# Design review: a minibinder against the HopJ type III effector protein

The target is the HopJ type III effector protein, and the sequence used here may cover just one domain of it. Its binding site combines a largely hydrophobic helical surface with an adjoining loop and several polar side chains.

Target sequence: MTDLNTLRASLNSGEHVFADTLAFVAAGYDYQPQAFTNGDVENAAGQNEGSCKTLGLALLEGLSDQEALLAFGEHYRSVVATPEGSDHGNIRALIANGLAGVKFTAQPLTRKS

Starting binder, 69 residues: SEEELLEAGKAFIERIINLFRTLPLPPGMDVRAFLRATLRKRLGQNERQIDRVMAELEREHGDFFRQHN

A model of the two together, with the target as the first chain:
Amino acid sequence: MTDLNTLRASLNSGEHVFADTLAFVAAGYDYQPQAFTNGDVENAAGQNEGSCKTLGLALLEGLSDQEALLAFGEHYRSVVATPEGSDHGNIRALIANGLAGVKFTAQPLTRKS
Amino acid sequence: SEEELLEAGKAFIERIINLFRTLPLPPGMDVRAFLRATLRKRLGQNERQIDRVMAELEREHGDFFRQHN
Repeated sequence: MTDLNTLRASLNSGEHVFADTLAFVAAGYDYQPQAFTNGDVENAAGQNEGSCKTLGLALLEGLSDQEALLAFGEHYRSVVATPEGSDHGNIRALIANGLAGVKFTAQPLTRKS
Repeated sequence: SEEELLEAGKAFIERIINLFRTLPLPPGMDVRAFLRATLRKRLGQNERQIDRVMAELEREHGDFFRQHN
């Protein structure tokens, strides 16, 4: 089931986990790895596939910057708790630049018919 | 110039402040430390510049910093 309203309710729950985003993508979309840049973070096709899926979903379905960050679940929460960290570069770049800083070679997700 | 760099860094952090006004932040998050670390990546390791920009942001966005103190 690919109900965006259900996804958004989960995102706003404060308890969304990243696995739920990945399950939502797997259930409703066909995935093709794509290269993308996110601010200064360069991602080759097949690299950082969780970020590729999550950011691809956010752009395809028009999620807000806030919703895109919440879609990373516990990883977003970890990033904001570790100000001096260098892990999760795509999440840190998303905080810094928003979805406007994300450029895909091609959209990695196609909605299932 | 240095003033242009500091203004750009300040504007950059203001965008993040405004984003954080709309998000639930984890309890106990050190918001000042997060913003300083982010600004440091923008300005490099010049702590004097970082201190100046942070002081201006705390004056101008006092409500935000009090809320997350």

In the starting design, the binder's first helix lies against target Gln66, Leu69, Ile95 and Ala96. The following loop reaches target Leu70, Tyr76 and Val80, and the second helix extends over target Val79, Pro83 and Glu84, near Arg92.

All structures and outcomes here come from computation rather than measurement. Each variant is made from, and compared with, the best design so far, called the reference.

## 1. Leu19Ile

The Leu19Ile variant's predicted grip on the target is far looser than before. In the reference, Leu19 on the binder's first helix nestles against target Gln66, Leu69 and Ile95. With isoleucine, the binder cannot be placed reliably, so its new contacts are unknown. Isoleucine matches leucine in size and hydrophobicity but branches closer to the backbone, which suggests that shape matters here. Leu19 stays.

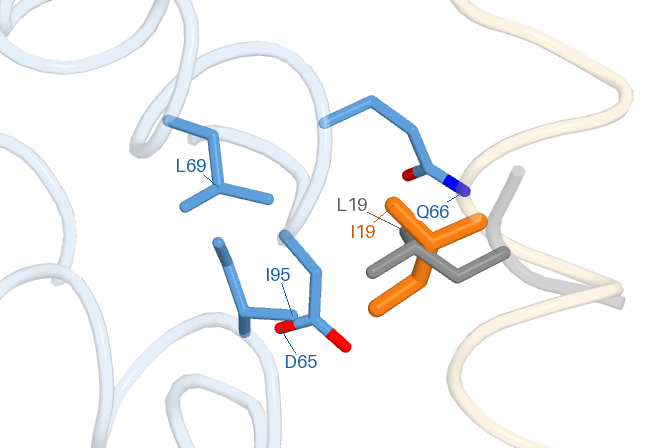
Leu19Ile, with the old side chain in gray, the new one in orange, and target Asp65, Gln66, Leu69 and Ile95 in blue. In every panel, a dashed line is a polar contact in that particular model; a bond that most other predictions lack is treated as absent in the text.

## 2. Gln45Asn

According to the prediction, the Gln45Asn variant binds about as well as the reference. The substitution shortens an amide side chain in a binder loop, where neither version makes lasting contact with the target. Elsewhere, binder Phe34 loses touch with target Val79, and binder Ala37 with target Glu84, at no evident cost. The reference is unchanged.

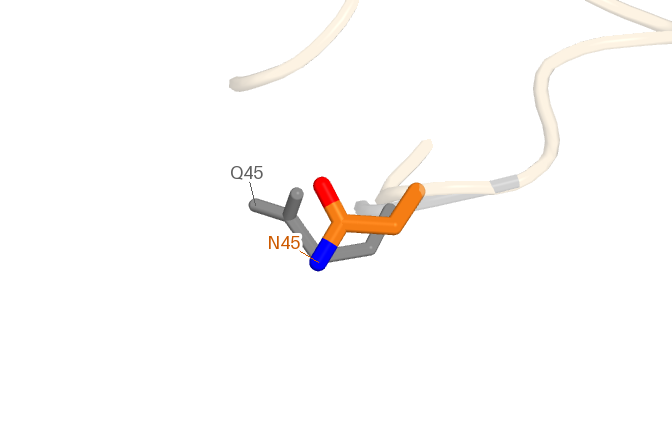
Gln45Asn, with no target residue near enough to be drawn.

## 3. Lys41Arg

Under Lys41Arg, the binder's predicted affinity moves sharply upward. Lys41, on the binder's second helix, sits near the like charge of target Arg92 with no compensating contact. Arginine remains near that charge but adds a hydrogen bond to the backbone of target Pro83. Its longer reach and hydrogen-bonding guanidinium group plausibly help fasten this helix to the target's loop.

Other contacts shift too: binder Leu19 gains target Asp65, while binder Ile16 and Ala37 part from target Ala96 and Glu84, respectively. The new bond may therefore be only part of the explanation. This variant becomes the reference.

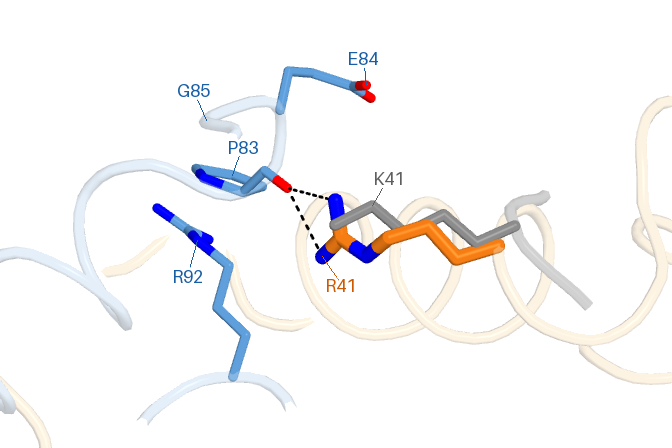
Lys41Arg beside target Pro83, Glu84, Gly85 and Arg92.

## 4. Leu19Phe

The modelled interaction between the target and the Leu19Phe variant suffers badly. Binder Leu19 now fits among target Asp65, Gln66, Leu69 and Ile95, whereas phenylalanine yields no trustworthy arrangement of the complex. A rigid aromatic ring may be too bulky for this space. Together with Leu19Ile, the result suggests that hydrophobicity is not enough and that the site prefers leucine's shape. Leucine is retained.

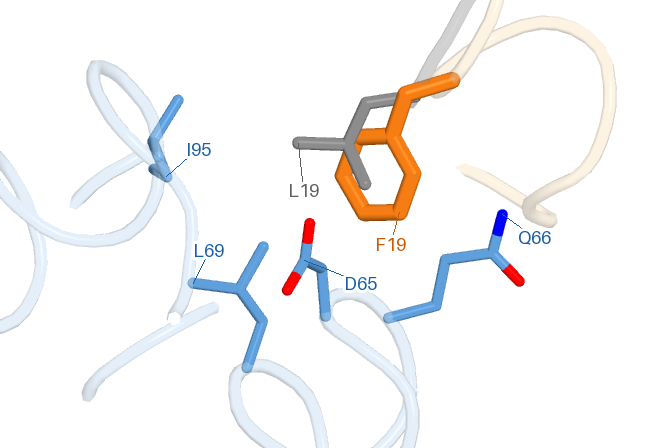
Leu19Phe among target Asp65, Gln66, Leu69 and Ile95.

## 5. Leu23Trp

The Leu23Trp variant's computed hold on the target is much weaker than the reference's. Leu23, in the loop after the binder's first helix, rests against target Gln66, Leu70 and Tyr76. The variant's position on the target is too uncertain to assign contacts. A reasonable inference is that the large indole ring cannot settle into the space that leucine occupies. The substitution is dropped.

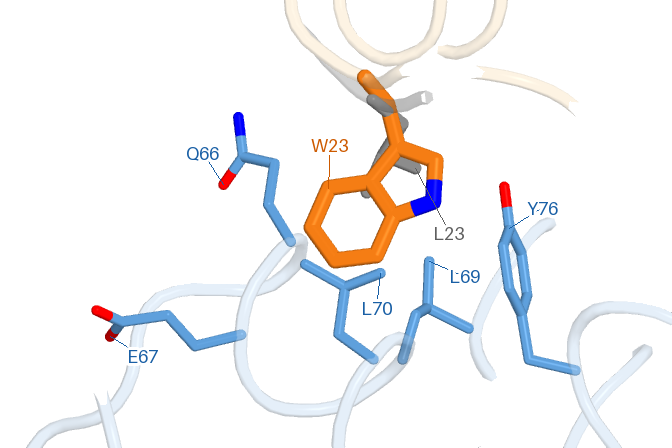
Leu23Trp laid onto the reference's pose, with target Gln66, Glu67, Leu69, Leu70 and Tyr76.

## 6. Leu23Val

The prediction has the Leu23Val variant binding less well than the reference. Valine preserves this binder position's contacts with target Leu70 and Tyr76 but no longer reaches Gln66, probably because it is shorter. The penalty is milder than with tryptophan. With both a larger and a smaller hydrophobic residue faring worse, leucine appears well sized for the spot, and it remains.

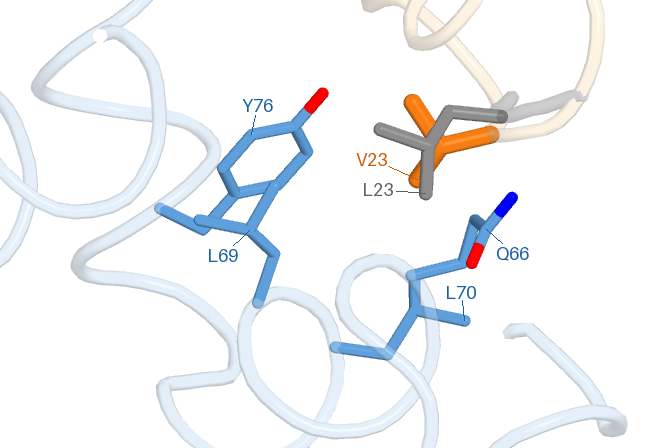
Leu23Val with target Gln66, Leu69, Leu70 and Tyr76.

## 7. Met29Phe

Under Met29Phe, the expected affinity falls steeply. Met29 lies in the loop leading to the binder's second helix and leans on target Val80. With phenylalanine there, no dependable bound structure emerges. Methionine's flexible, unbranched chain may adapt to the space between the loop and the target in a way that a flat ring cannot. The reference keeps Met29.

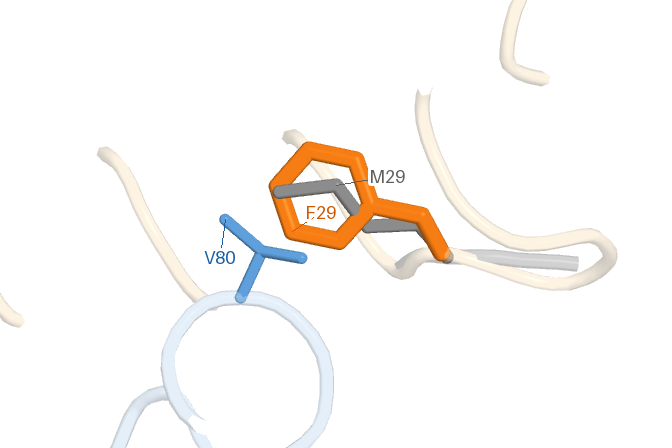
Met29Phe next to target Val80.

## 8. Thr22Gln

The predicted interaction between the target and the Thr22Gln variant is essentially unaffected. Thr22, on the binder's first helix, lies against target Gln66 and forms a hydrogen bond with it. Glutamine does the same, with an amide in place of a hydroxyl. The position seems to accept polar side chains of different lengths that preserve this pairing. With no clear gain, Thr22 stays.

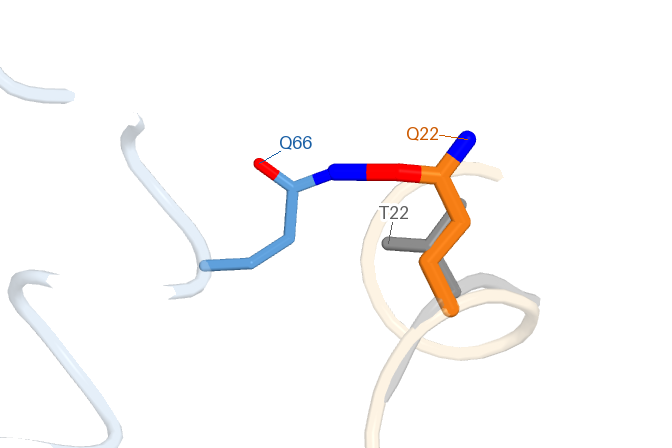
Thr22Gln next to target Gln66.

## 9. Leu57Val

The Leu57Val variant's modelled grip on the target is tighter than before. Position 57 is on the binder's third helix, and neither leucine nor the smaller valine consistently touches the target. At the interface, binder Ile16 regains its contact with target Ala96. A subtle change in how the binder's helices sit together could be responsible, although the contacts do not establish a mechanism. Leu57Val joins Lys41Arg in the reference.

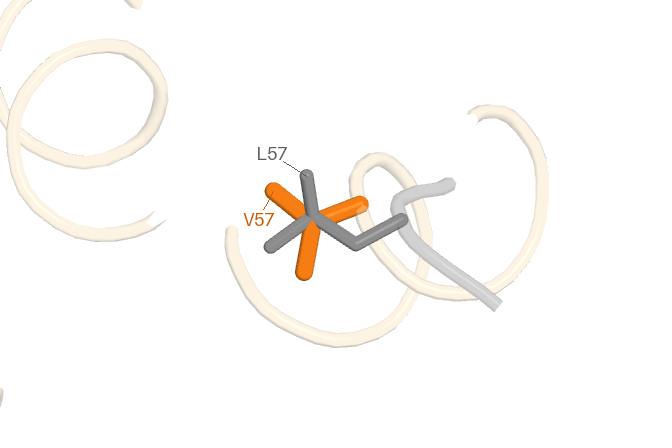
Leu57Val, with no target residue close enough to appear.

## 10. Gln45Asn

According to the prediction, Gln45Asn on the current reference improves binding. As in variant 2, this binder loop position has no persistent target contact with either side chain, so the contacts leave the gain unexplained.

The same substitution is neutral in the starting design, which lacks Lys41Arg and Leu57Val. Its effect may depend on one or both of them, or may partly reflect variation between predictions. Gln45Asn is carried forward with those substitutions.

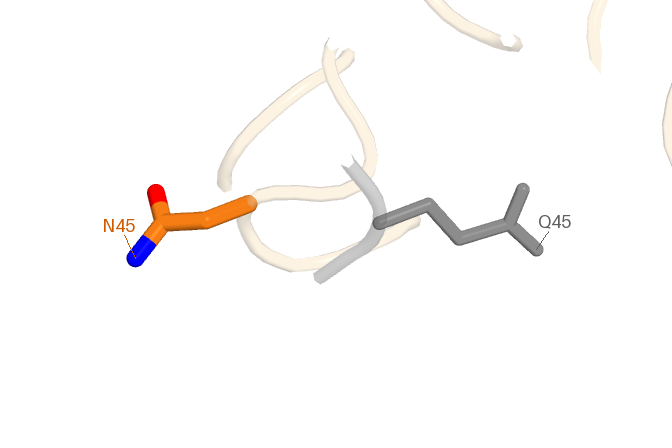
Gln45Asn, with the previous binder laid onto the new pose and no target residue within drawing range.

## 11. Met29Leu

Under Met29Leu, the computed affinity drops a long way. Leucine touches target Val80 just as binder Met29 does, so a missing contact cannot account for the loss. Since phenylalanine also fares poorly here, methionine's slender shape and flexibility may matter, either for the fit against the target or for the conformation of the binder's loop. Met29 is kept.

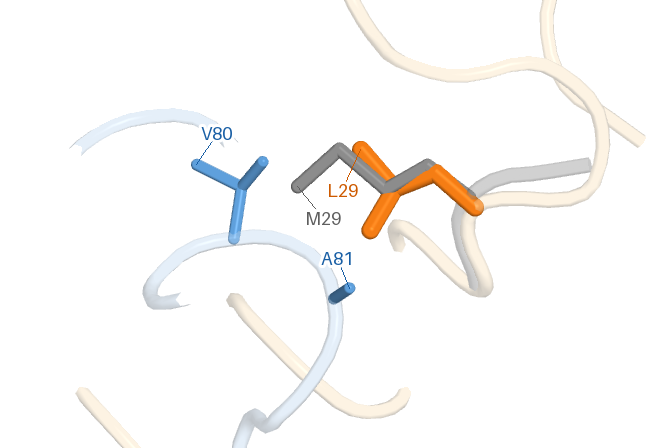
Met29Leu near target Val80 and Ala81.

## 12. Phe34Ser

The predicted interaction between the target and the Phe34Ser variant suffers severely. From the binder's second helix, Phe34 spans a hydrophobic patch formed by target Val79, Val80, Pro83 and Ile95. Serine only grazes Pro83. Binder Phe20 also loses target Val80, and binder Ala33 loses target Pro83.

Replacing a broad ring with a small polar group probably leaves a gap in the middle of the interface and loosens the surrounding packing. Phe34 remains.

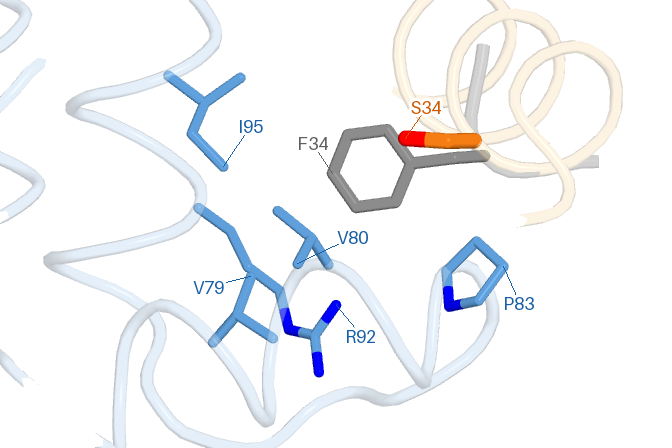
Phe34Ser with target Val79, Val80, Pro83, Arg92 and Ile95.

## 13. Arg15Tyr

The Arg15Tyr variant's expected hold on the target is looser than before. In the current reference, Arg15 on the binder's first helix donates hydrogen bonds to the backbone of target Ile95 and Ala96 and lies along Asn97. Tyrosine trades these contacts for a hydrogen bond to target Asp65. That bond apparently does not make up for the guanidinium group, which is well suited to backbone carbonyl oxygens. The substitution is not adopted.

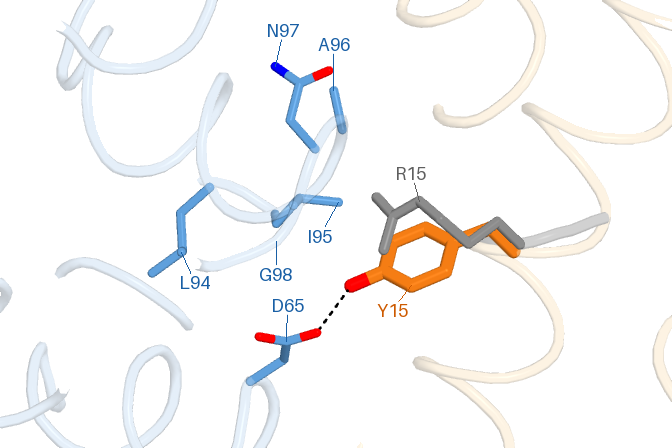
Arg15Tyr with target Asp65 and the stretch from Leu94 to Gly98.

## 14. Phe20Tyr

The Phe20Tyr variant is predicted to bind far worse than the reference. Phe20, on the binder's first helix, sits against the nonpolar side chains of target Val80 and Ile95. Tyrosine gives up those contacts and forms a hydrogen bond with target Tyr76.

The change spreads across the interface. Binder Ile16 gains target Ile95 and binder Ala37 gains target Glu84, but binder Leu23, Pro24 and Ala33 lose target Tyr76, Leu70 and Pro83, respectively. Accommodating the added hydroxyl seems to shift the binder out of its close hydrophobic fit. Phe20 stays.

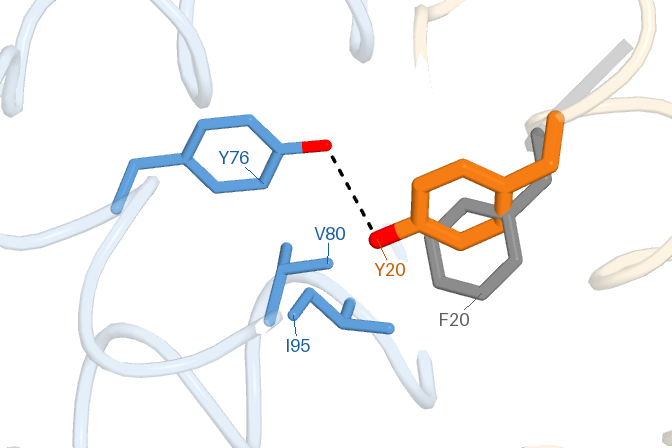
Phe20Tyr among target Tyr76, Val80 and Ile95.

## 15. Ile16Arg

Under Ile16Arg, the modelled affinity moves sharply downward. Ile16, on the binder's first helix, makes a nonpolar contact with target Ala96. With arginine, the way the proteins meet is unresolved. A long, charged side chain may be hard to fit here, or it may disturb the binder's own packing. The reference retains isoleucine.

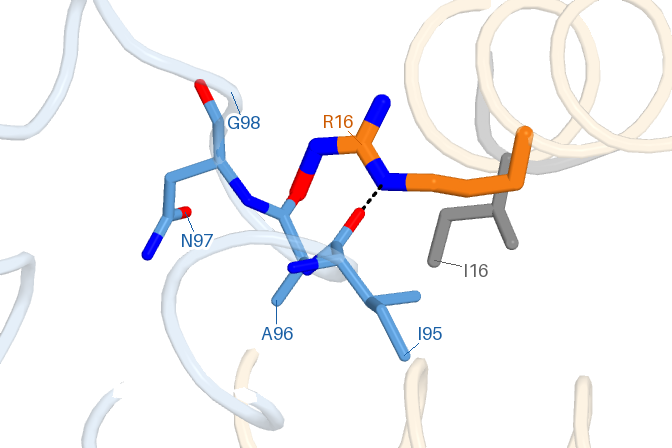
Ile16Arg beside target Ile95, Ala96, Asn97 and Gly98.

## 16. Arg15Met

The computed interaction between the target and the Arg15Met variant weakens greatly. Binder Arg15 bonds to the backbone of target Ile95 and Ala96 and contacts Asn97, whereas methionine merely brushes Ala96. Methionine offers a long, flexible side chain but no hydrogen-bond donor. Its larger penalty compared with tyrosine, which finds another polar partner, suggests that hydrogen bonding is much of this position's value. Arg15 is kept.

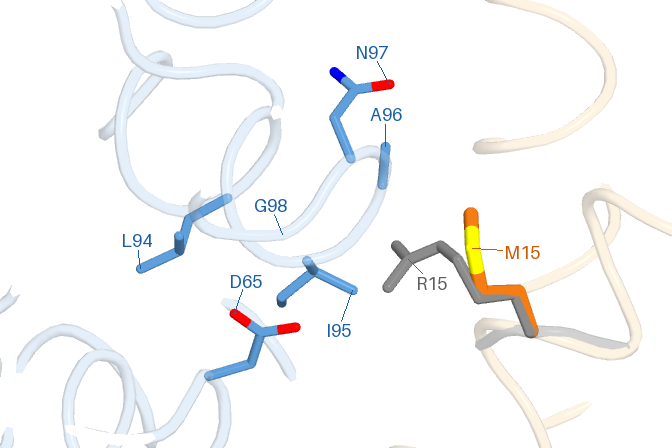
Arg15Met with target Asp65 and the stretch from Leu94 to Gly98.

## 17. Pro24Met

The Pro24Met variant's predicted grip is looser than the reference's. Pro24, in the loop after the binder's first helix, rests on target Leu70. Methionine, although longer, makes no sustained contact with the target. Proline's ring restricts the backbone, so it may both supply a small nonpolar surface and hold the loop in a suitable shape. The reference does not change.

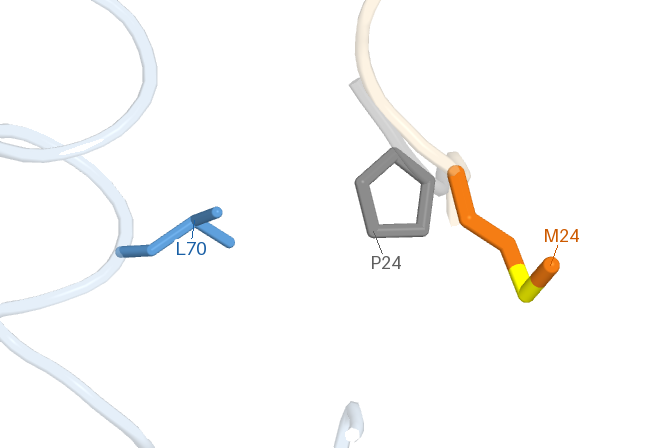
Pro24Met near target Leu70.

## 18. Pro24Leu

According to the prediction, the Pro24Leu variant binds worse than the reference. The contact between binder Pro24 and target Leu70 again disappears, and leucine finds no stable partner on the target. Branched and unbranched hydrophobic replacements thus behave alike, supporting the inference that proline's geometry is what counts. Pro24 stays.

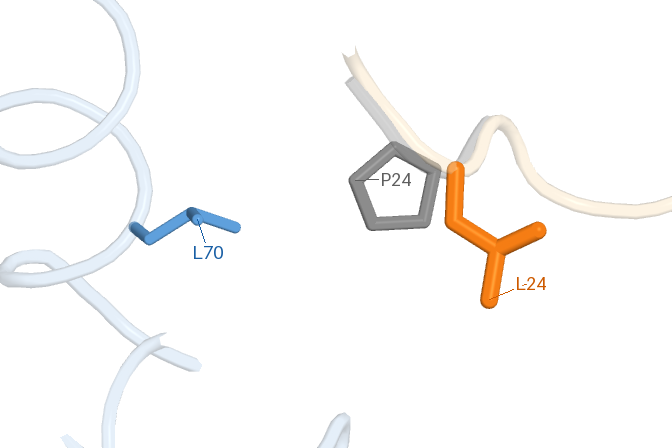
Pro24Leu near target Leu70.

## The resulting design

The best design overall is variant 10, which carries Lys41Arg, Gln45Asn and Leu57Val. It is predicted to bind far better than the starting design, and its interface is modelled with confidence.

Final sequence: SEEELLEAGKAFIERIINLFRTLPLPPGMDVRAFLRATLRRRLGNNERQIDRVMAEVEREHGDFFRQHN

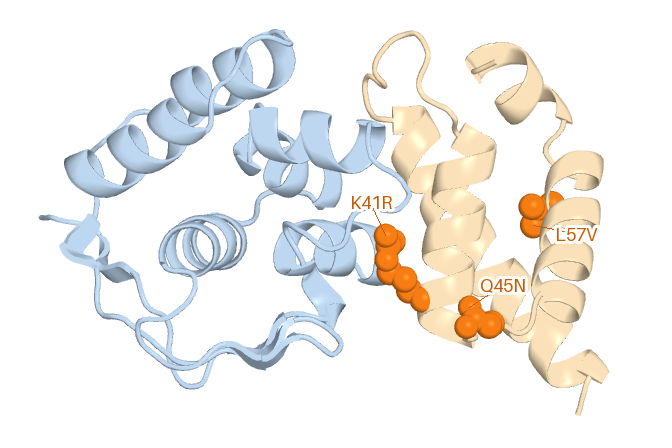
The whole final complex, with the target in pale blue, the binder in pale orange, and the side chains introduced by Lys41Arg, Gln45Asn and Leu57Val as orange spheres.

## What this target wants from a binder

The predictions favor a closely fitted hydrophobic centre. Binder Phe20 and Phe34 cover the patch around target Val80 and Ile95, where nonpolar aromatic rings are preferred. Leucine suits binder position 19, beside target Leu69, and position 23, beside target Leu70 and Tyr76. Binder Ile16, Pro24 and Met29 extend this surface to target Ala96, Leu70 and Val80, respectively.

Around that centre, they favor arginines that reach the target's backbone. In the final design, binder Arg15 bonds to target Ile95 and Ala96, and binder Arg41 to target Pro83 and Gly85, despite the nearby charge of target Arg92. Threonine or glutamine at binder position 22 can pair with target Gln66. Binder Arg40 forms a salt bridge with target Glu84, and binder Arg42 a hydrogen bond with target Asn97, though no variant tests either. Away from the interface, binder Val57 and Asn45 are favored for unclear reasons, the latter only in the later background.

The predictions argue against adding polarity or charge at binder positions 16, 20 and 34, changing side-chain bulk or branching at 19, 23 and 29, and giving up Arg15 or Pro24. At this site, even a swap between similar hydrophobic residues can be costly, and a new hydrogen bond is not expected to repay the loss of well-fitted packing.